# Substitutions in a nanobody against the molybdopterin synthase sulfur carrier subunit

The target was the sulfur carrier subunit of molybdopterin synthase: MMKVLFFASYREQLNCNELMLSADEQPATLSELRKQLSEKGDDWREVMEDGRTLVAVNQAMTRRDAELKDGDEVAFFPPVTGG

The starting binder was a 123-residue nanobody: QVQLVESGGGLVQAGGSLRLSCAASGRTDGLKITAWFRQAPGKEREFVAAVVDGDYPLYADSVKGRFTISRDNAKNTVFLQMNSLKPEDTAVYYCAATTSDGDFLDSDAYAYWGQGTQVTVSS

This is the structural model for those sequences.
Amino acid sequence: MMKVLFFASYREQLNCNELMLSADEQPATLSELRKQLSEKGDDWREVMEDGRTLVAVNQAMTRRDAELKDGDEVAFFPPVTGG
Amino acid sequence: QVQLVESGGGLVQAGGSLRLSCAASGRTDGLKITAWFRQAPGKEREFVAAVVDGDYPLYADSVKGRFTISRDNAKNTVFLQMNSLKPEDTAVYYCAATTSDGDFLDSDAYAYWGQGTQVTVSS
């Protein structure tokens, strides 16, 4: 299982605190994960296509694409909002 | 309206451990993010670790696996357990906190700052 977590305003925007992805649902990279999640709806696309979104893999902040594997945890955080 | 006080810094040999504390006082019930930053002489202040949304820990890649951030909500205190210390960890460590969601990697996002506590790691 891969766990995907959403924090702060993303929880409300997506109406989702977490997703669990089974092995046959798991993308190989962060880029693929974002693309897969963007297909879930308009609110998801808005979040996943925002280049300012902050991401952590296994609680370590990352600024680049990364490989993902089973058992990984990915967390998404909104950038600083304009107010 | 929020005061942050760091403690626990000191001199330690490489490979050693220190535990920093950040005690918050005042109107603390609105705090959303508490973080540790550090600044070495001649360098910019850099993100070390944060506790977001209650108890979720986040780390800079350079300290992941060596440092552990935790929170004691009953005492309004956040801790940074620093293990396997290296000379490059030498810096003044600052506790910071904010009531807003935002880019917690950016020091400008934090409204409240402590005075800093010196950590020196000798080789």
């Amino acid at each position: 299982m891969m766990k995907v977590l959403f924090f702060a305003s993303y929880r409300e925007q997506l109406n989702c605190n977490e997703l669990m992805l089974s092995a046959d649902e798991q993308p190989a990279t962060l880029s693929e994960l974002r693309k897969q999640l963007s297909e879930k709806g308009d609110d998801w696309r808005e979040v996943m296509e925002d280049g300012r979104t902050l991401v952590a893999v296994n609680q370590a902040m990352t600024r680049r694409d990364a490989e993902l594997k089973d058992g990984d945890e990915v967390a998404f955080f909104p950038p600083v909002t304009g107010g | 309206q929020v005061q942050l006080v760091e403690s626990g810094g000191g001199l330690v040999q490489a490979g050693g451990s220190l535990r920093l504390s950040c005690a918050a006082s005042g109107r603390t019930d609105g705090l959303k993010i508490t973080a540790w930053f550090r600044q070495a002489p001649g360098k910019e202040r850099e993100f070390v670790a944060a506790v977001v949304d209650g108890d979720y820990p986040l780390y800079a890649d350079s300290v992941k696996g060596r440092f552990t951030i935790s929170r004691d909500n009953a005492k309004n205190t956040v801790f940074l357990q620093m293990n396997s210390l290296k000379p490059e960890d030498t810096a003044v460590y600052y506790c910071a906190a904010t009531t807003s969601d935002g880019d917690f990697l950016d020091s400008d996002a934090y409204a409240y700052w402590g005075q800093g506590t010196q950590v020196t790691v000798s080789s």

Residues are numbered sequentially along each chain, not by antibody convention. Every structure and every effect on binding described here came from computation, not experiment.

The site was a largely hydrophobic face of the target's strands, including Leu5, Phe7, Leu54, Ala75 and Phe77, bordered by Arg11, Glu73 and the loop from Asn58 to Met61. The nanobody's CDR2 lay across Phe7, Phe77 and that loop, which framework Lys64 also met. CDR3 reached target Ala8, Leu54, Met61, Phe77 and Val80. Each round modified the incumbent, the best design up to that point.

1. According to the structural model, Y56L sharply decreased binding. In CDR2, Tyr56 had rested against target Leu5, Phe7, Gln59, Ala75 and Phe77 while hydrogen-bonding to Glu73. Leucine offers neither a flat ring nor a polar tip, which may explain why the variant could not be placed reliably.

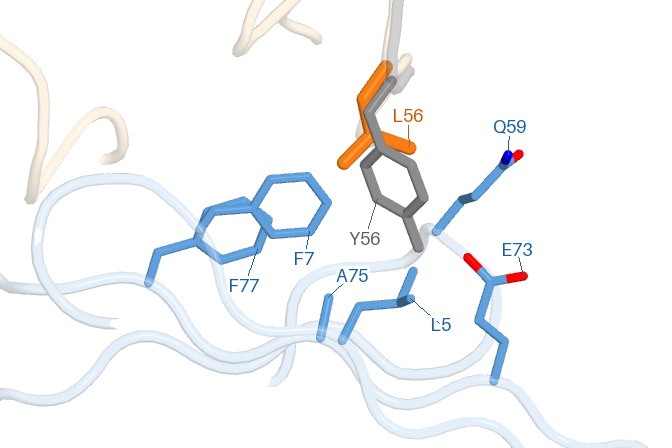
Y56L beside target Phe7, Glu73 and Phe77, with the old side chain gray, the new one orange and target residues blue. The close-ups each come from a single predicted structure, whose polar contacts are dashed; the text goes by what most predictions agree on, which may be fewer bonds.

2. Benchmarked against the incumbent, P57Y/D101Y ranked lower for predicted binding. Binder residue 57 traded packing against target Gln59 for a backbone hydrogen bond to it, and the neighbouring Tyr56 lost touch with that glutamine. In CDR3, Tyr101 met target Ala8 as the aspartate had.

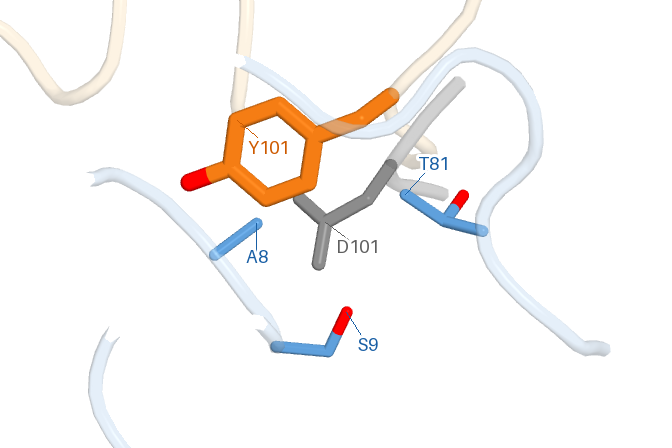
D101Y with target Ala8, Ser9 and Thr81.

3. The Y56E/F104M complex was predicted to be far less tight than the incumbent's. No dependable pose emerged. The binder had given up both the Tyr56 ring and the Phe104 ring, which had covered target Leu54, Met61 and Phe77. The new carboxylate may also have been repelled by target Glu73.

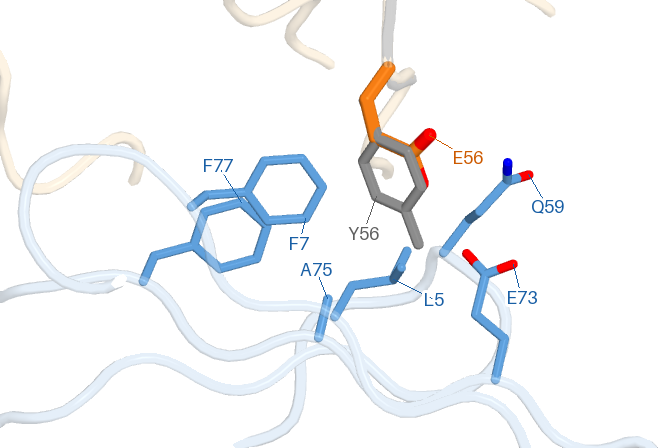
Y56E with target Phe7, Glu73 and Phe77.

4. In the model, L58Y/D101V greatly weakened binding. Binder Leu58 had fitted against target Gln59, Met61 and Phe77, where tyrosine may be too bulky. With no credible pose and a second substitution beside target Ala8, the cause stayed uncertain.

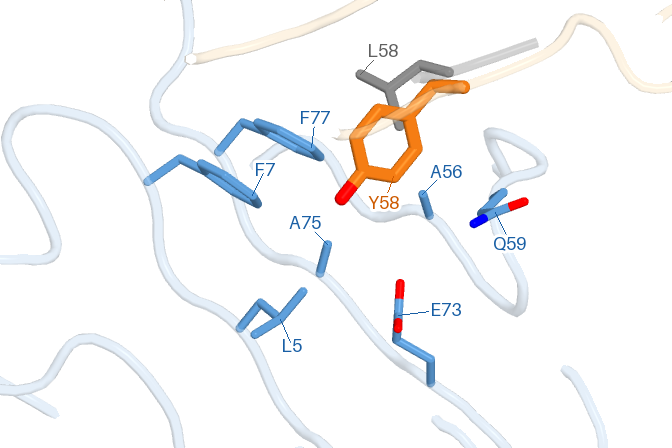
L58Y with target Ala56, Gln59 and Phe77.

5. Y59L/D101Y ranked below the incumbent for computed binding. The backbone of binder Tyr59 had hydrogen-bonded to the backbones of target Gln59 and Met61, and leucine kept only the Met61 link. Binder Tyr101 still met target Ala8, but binder Lys64 and Asp103 lost their packing against target Gln59 and Leu54, respectively.

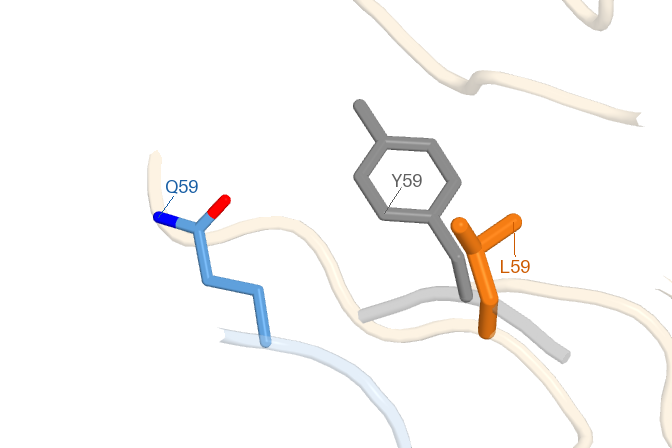
Y59L with target Gln59.

6. The D101L variant was expected to bind less tightly than the incumbent. Leucine touched target Ala8 just as aspartate had, so the contacts did not explain the drop. A small, charged side chain may simply suit this part of CDR3 better.

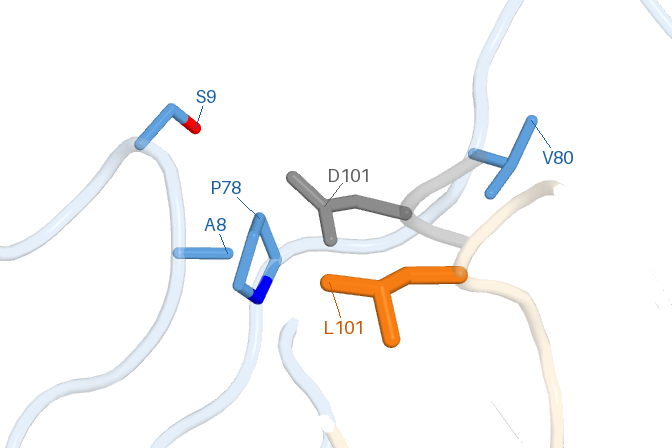
D101L with target Ala8, Ser9, Pro78 and Val80.

7. The model indicated that Y59M/D101Y decreased binding. The new methionine preserved the backbone bonds to target Gln59 and Met61, and binder Tyr101 stayed against target Ala8. As in round 5, however, binder Lys64 came away from target Gln59.

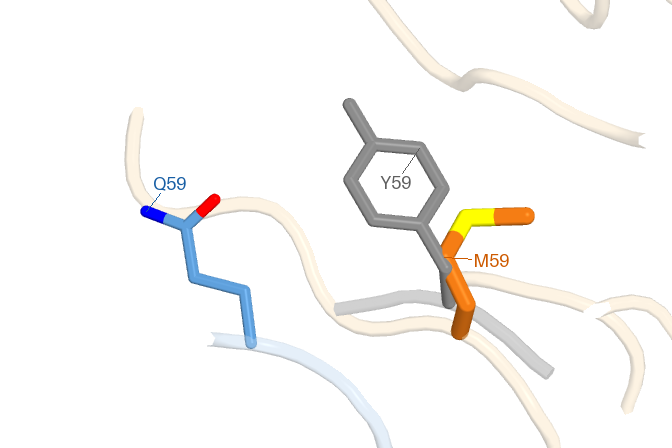
Y59M with target Gln59.

8. Set against the incumbent, D101I ranked lower for predicted binding. Contact with target Ala8 persisted, while binder Tyr56 lost target Gln59. Together with D101L, this suggested that hydrophobic bulk here was a poor exchange for aspartate.

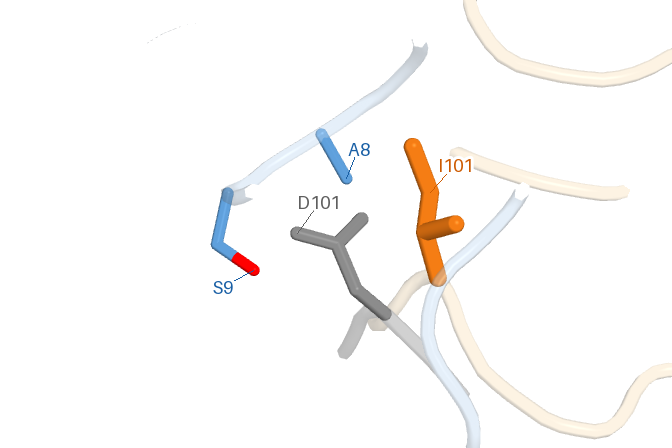
D101I with target Ala8 and Ser9.

9. The Y56V/F104L complex was computed to be much looser than the incumbent's. Its geometry could not be settled. Both replacements were hydrophobic but smaller and non-aromatic, so they probably covered the surface around target Phe77 less well, though their effects could not be separated.

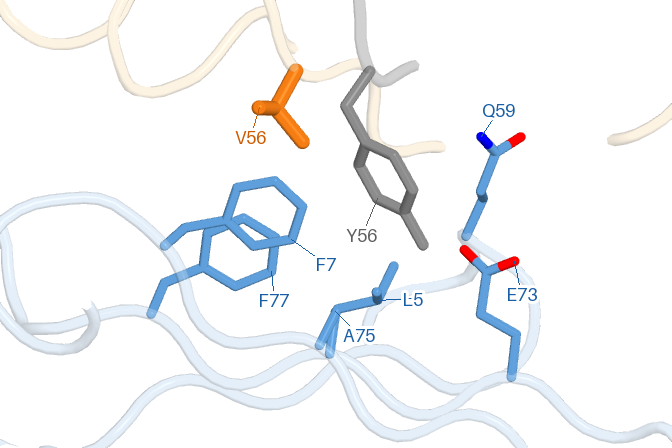
Y56V with target Leu5, Phe7 and Phe77.

10. According to the model, Y56H/Y59F reduced binding. Binder His56 retained target Phe7 and the hydrogen bond to Glu73 but lost the rest of tyrosine's footprint, as might be expected of a smaller polar ring. Binder Phe59 kept the backbone pairing and leaned on target Gln59, which binder Lys64 released. Target Leu54 switched partners from binder Phe104 to Leu105.

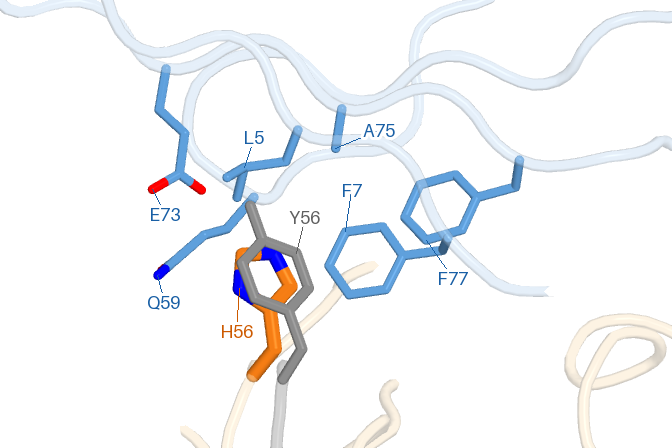
Y56H with target Phe7, Glu73 and Phe77.

11. P57S/L105E fell behind the incumbent in predicted binding. Binder Glu105 kept contact with target Met61 and gained a salt bridge to Arg63, while binder Ser57 made a backbone hydrogen bond to target Gln59. However, binder Asp53 lost its salt bridge to target Arg11, and binder Tyr59 its backbone bond to target Met61. Those losses apparently outweighed the gains.

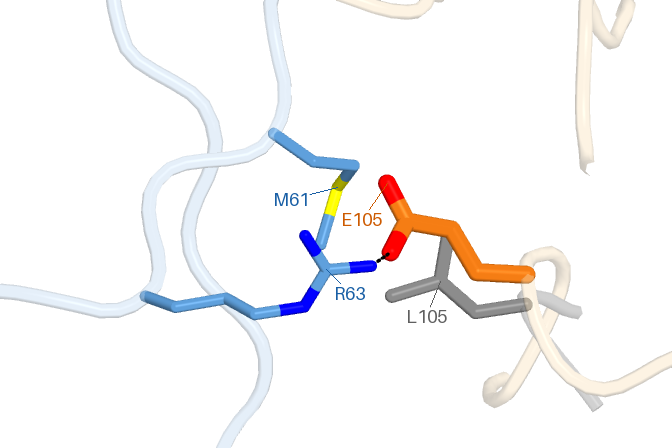
L105E with target Met61 and Arg63.

12. The P57Y/L105W variant was predicted to bind far less tightly than the incumbent. No convincing arrangement was found. Binder Pro57 and Leu105 had touched target Gln59 and Met61, respectively, and large rings may have crowded that loop.

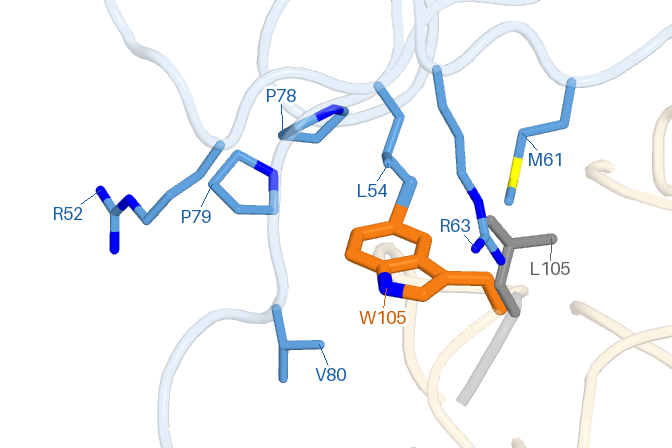
L105W with target Leu54, Met61 and Arg63.

13. Y56V/P57Q greatly decreased modelled binding. Valine removed the ring and the hydroxyl that had reached target Glu73, and glutamine removed proline's restraint on the CDR2 backbone. Either could have contributed to the lack of a trustworthy pose.

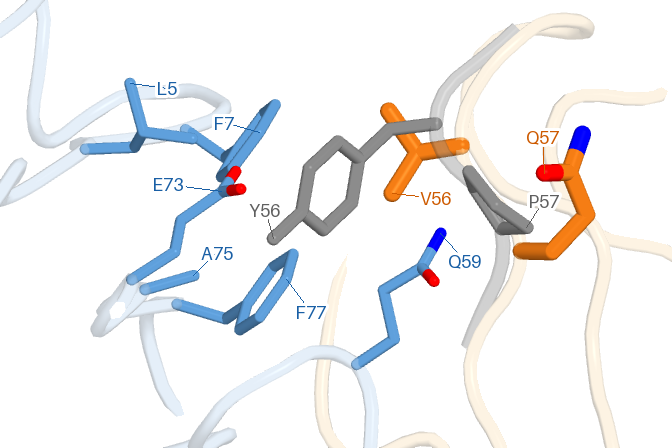
Y56V/P57Q with target Phe7, Gln59 and Glu73.

14. Benchmarked against the incumbent, L58V/G102I ranked higher for predicted binding and was carried forward. The shorter binder Val58 kept target Met61 and Phe77 but released Gln59, against which binder Tyr59 now settled. In CDR3, Gly102 had only grazed target Leu54 and Pro78 to Val80, and isoleucine merely brushed Val80. A better fit along the target loop or a stiffer CDR3 was plausible, but neither substitution was tested alone.

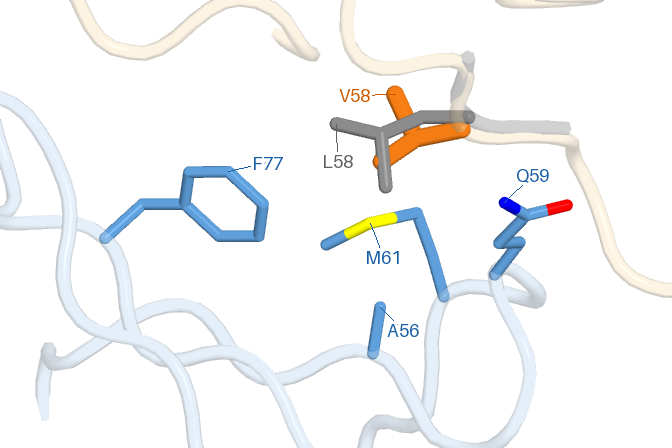
L58V with target Gln59, Met61 and Phe77.

15. The A109L variant was predicted to bind more tightly than the incumbent and replaced it. In CDR3, Ala109 had made no consistent contact, and leucine only skimmed target Val80. So marginal a contact did not readily explain the gain.

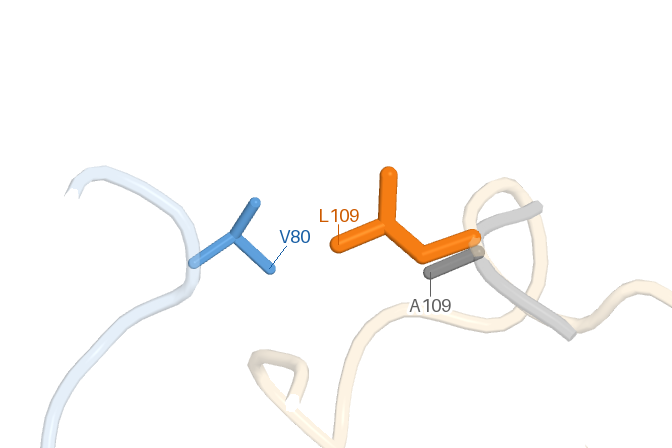
A109L with target Val80.

16. In the structural model, Y56K/P57L sharply reduced binding. The variant had no well-defined pose. Lysine could in principle pair with target Glu73, but that apparently did not make up for losing the binder's aromatic ring and adjacent proline.

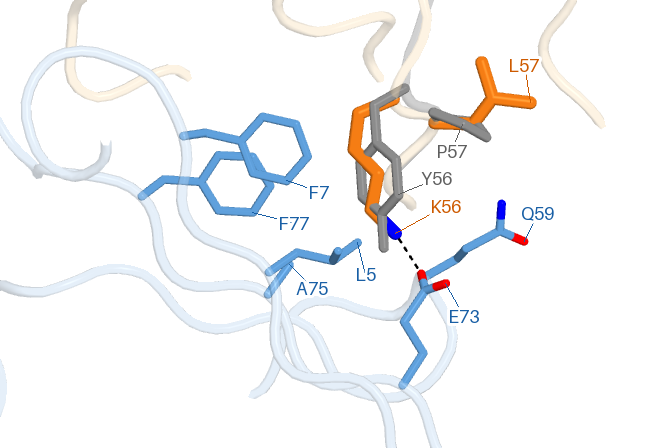
Y56K/P57L with target Phe7, Gln59 and Glu73.

17. D53E/F104Q ranked far below the incumbent for computed binding. Binder Asp53 had contacted target Phe7 and formed a salt bridge with Arg11; the longer glutamate scarcely met either, despite its identical charge. Binder Gln104 made only glancing contact with target Leu54, Met61 and Phe77, a hydrophobic patch probably ill suited to an amide.

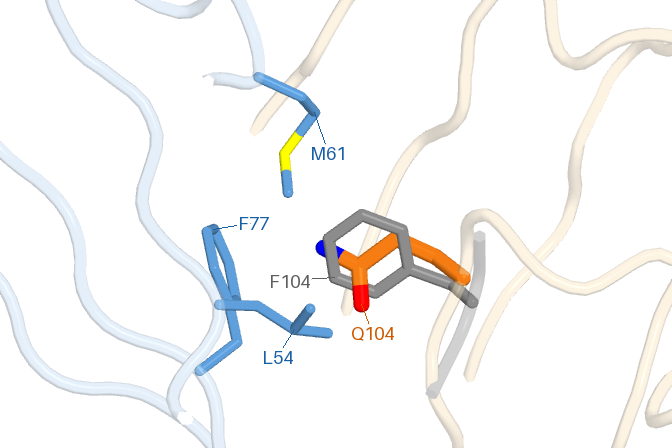
F104Q with target Leu54, Met61 and Phe77.

18. The Y56D complex was predicted to be much weaker than the incumbent's. Its pose was unreliable. A short carboxylate presumably could not cover the hydrophobic surface beneath the tyrosine, and it would bring like charge toward target Glu73.

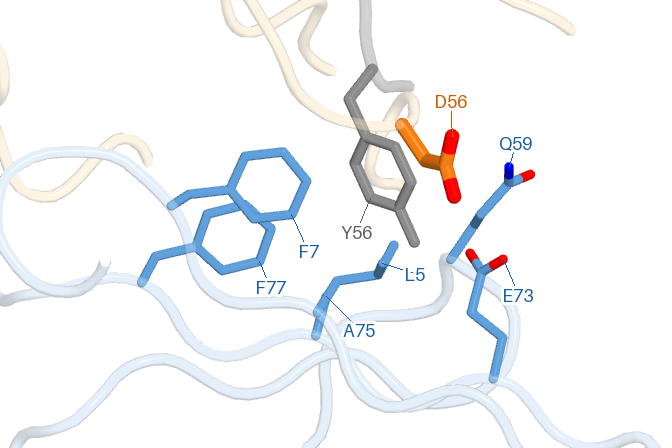
Y56D laid onto the earlier design's pose, with target Phe7, Glu73 and Phe77.

19. According to the model, V52W/Y56Q greatly decreased binding. The nanobody could not be positioned with confidence. Glutamine can hydrogen-bond but lacks tyrosine's ring, and tryptophan may have overfilled the space where binder Val52 met target Phe77.

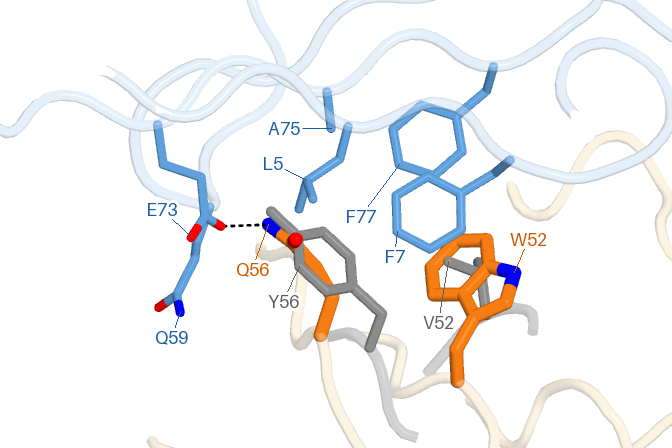
V52W/Y56Q with target Phe7, Glu73 and Phe77.

The best design carried L58V/G102I/A109L from rounds 14 and 15: QVQLVESGGGLVQAGGSLRLSCAASGRTDGLKITAWFRQAPGKEREFVAAVVDGDYPVYADSVKGRFTISRDNAKNTVFLQMNSLKPEDTAVYYCAATTSDIDFLDSDLYAYWGQGTQVTVSS

It ranked far above the starting nanobody for predicted binding, and its interface was modelled with moderate confidence.

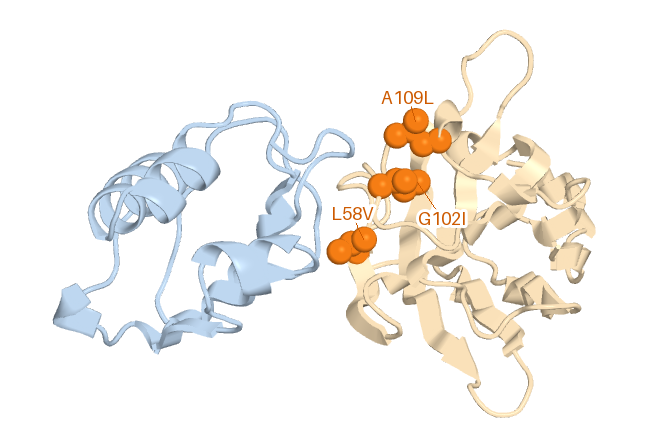
The final complex, with the target pale blue, the binder pale orange and the L58V/G102I/A109L side chains as orange spheres.

Above all, the predictions favored tyrosine at binder position 56, with its ring across the target's hydrophobic strands and a hydrogen bond to Glu73. Every variant that replaced it fared worse, and only the one with histidine, also a hydrogen-bonding ring, kept a defined pose. The favored interface also retained binder Asp53 against target Arg11, binder Phe104 on target Leu54, Met61 and Phe77, and binder Pro57, Tyr59 and Lys64 along the target's Asn58 to Met61 loop, though none of these was tested alone.

The predictions also favored a compact valine at binder position 58 together with isoleucine at 102, and leucine at 109. They disfavored hydrophobic replacements for binder Asp101 and, in paired substitutions, large aromatics at binder positions 52, 57, 58 and 105. Nor did they reward a new salt bridge that came with the loss of existing polar contacts.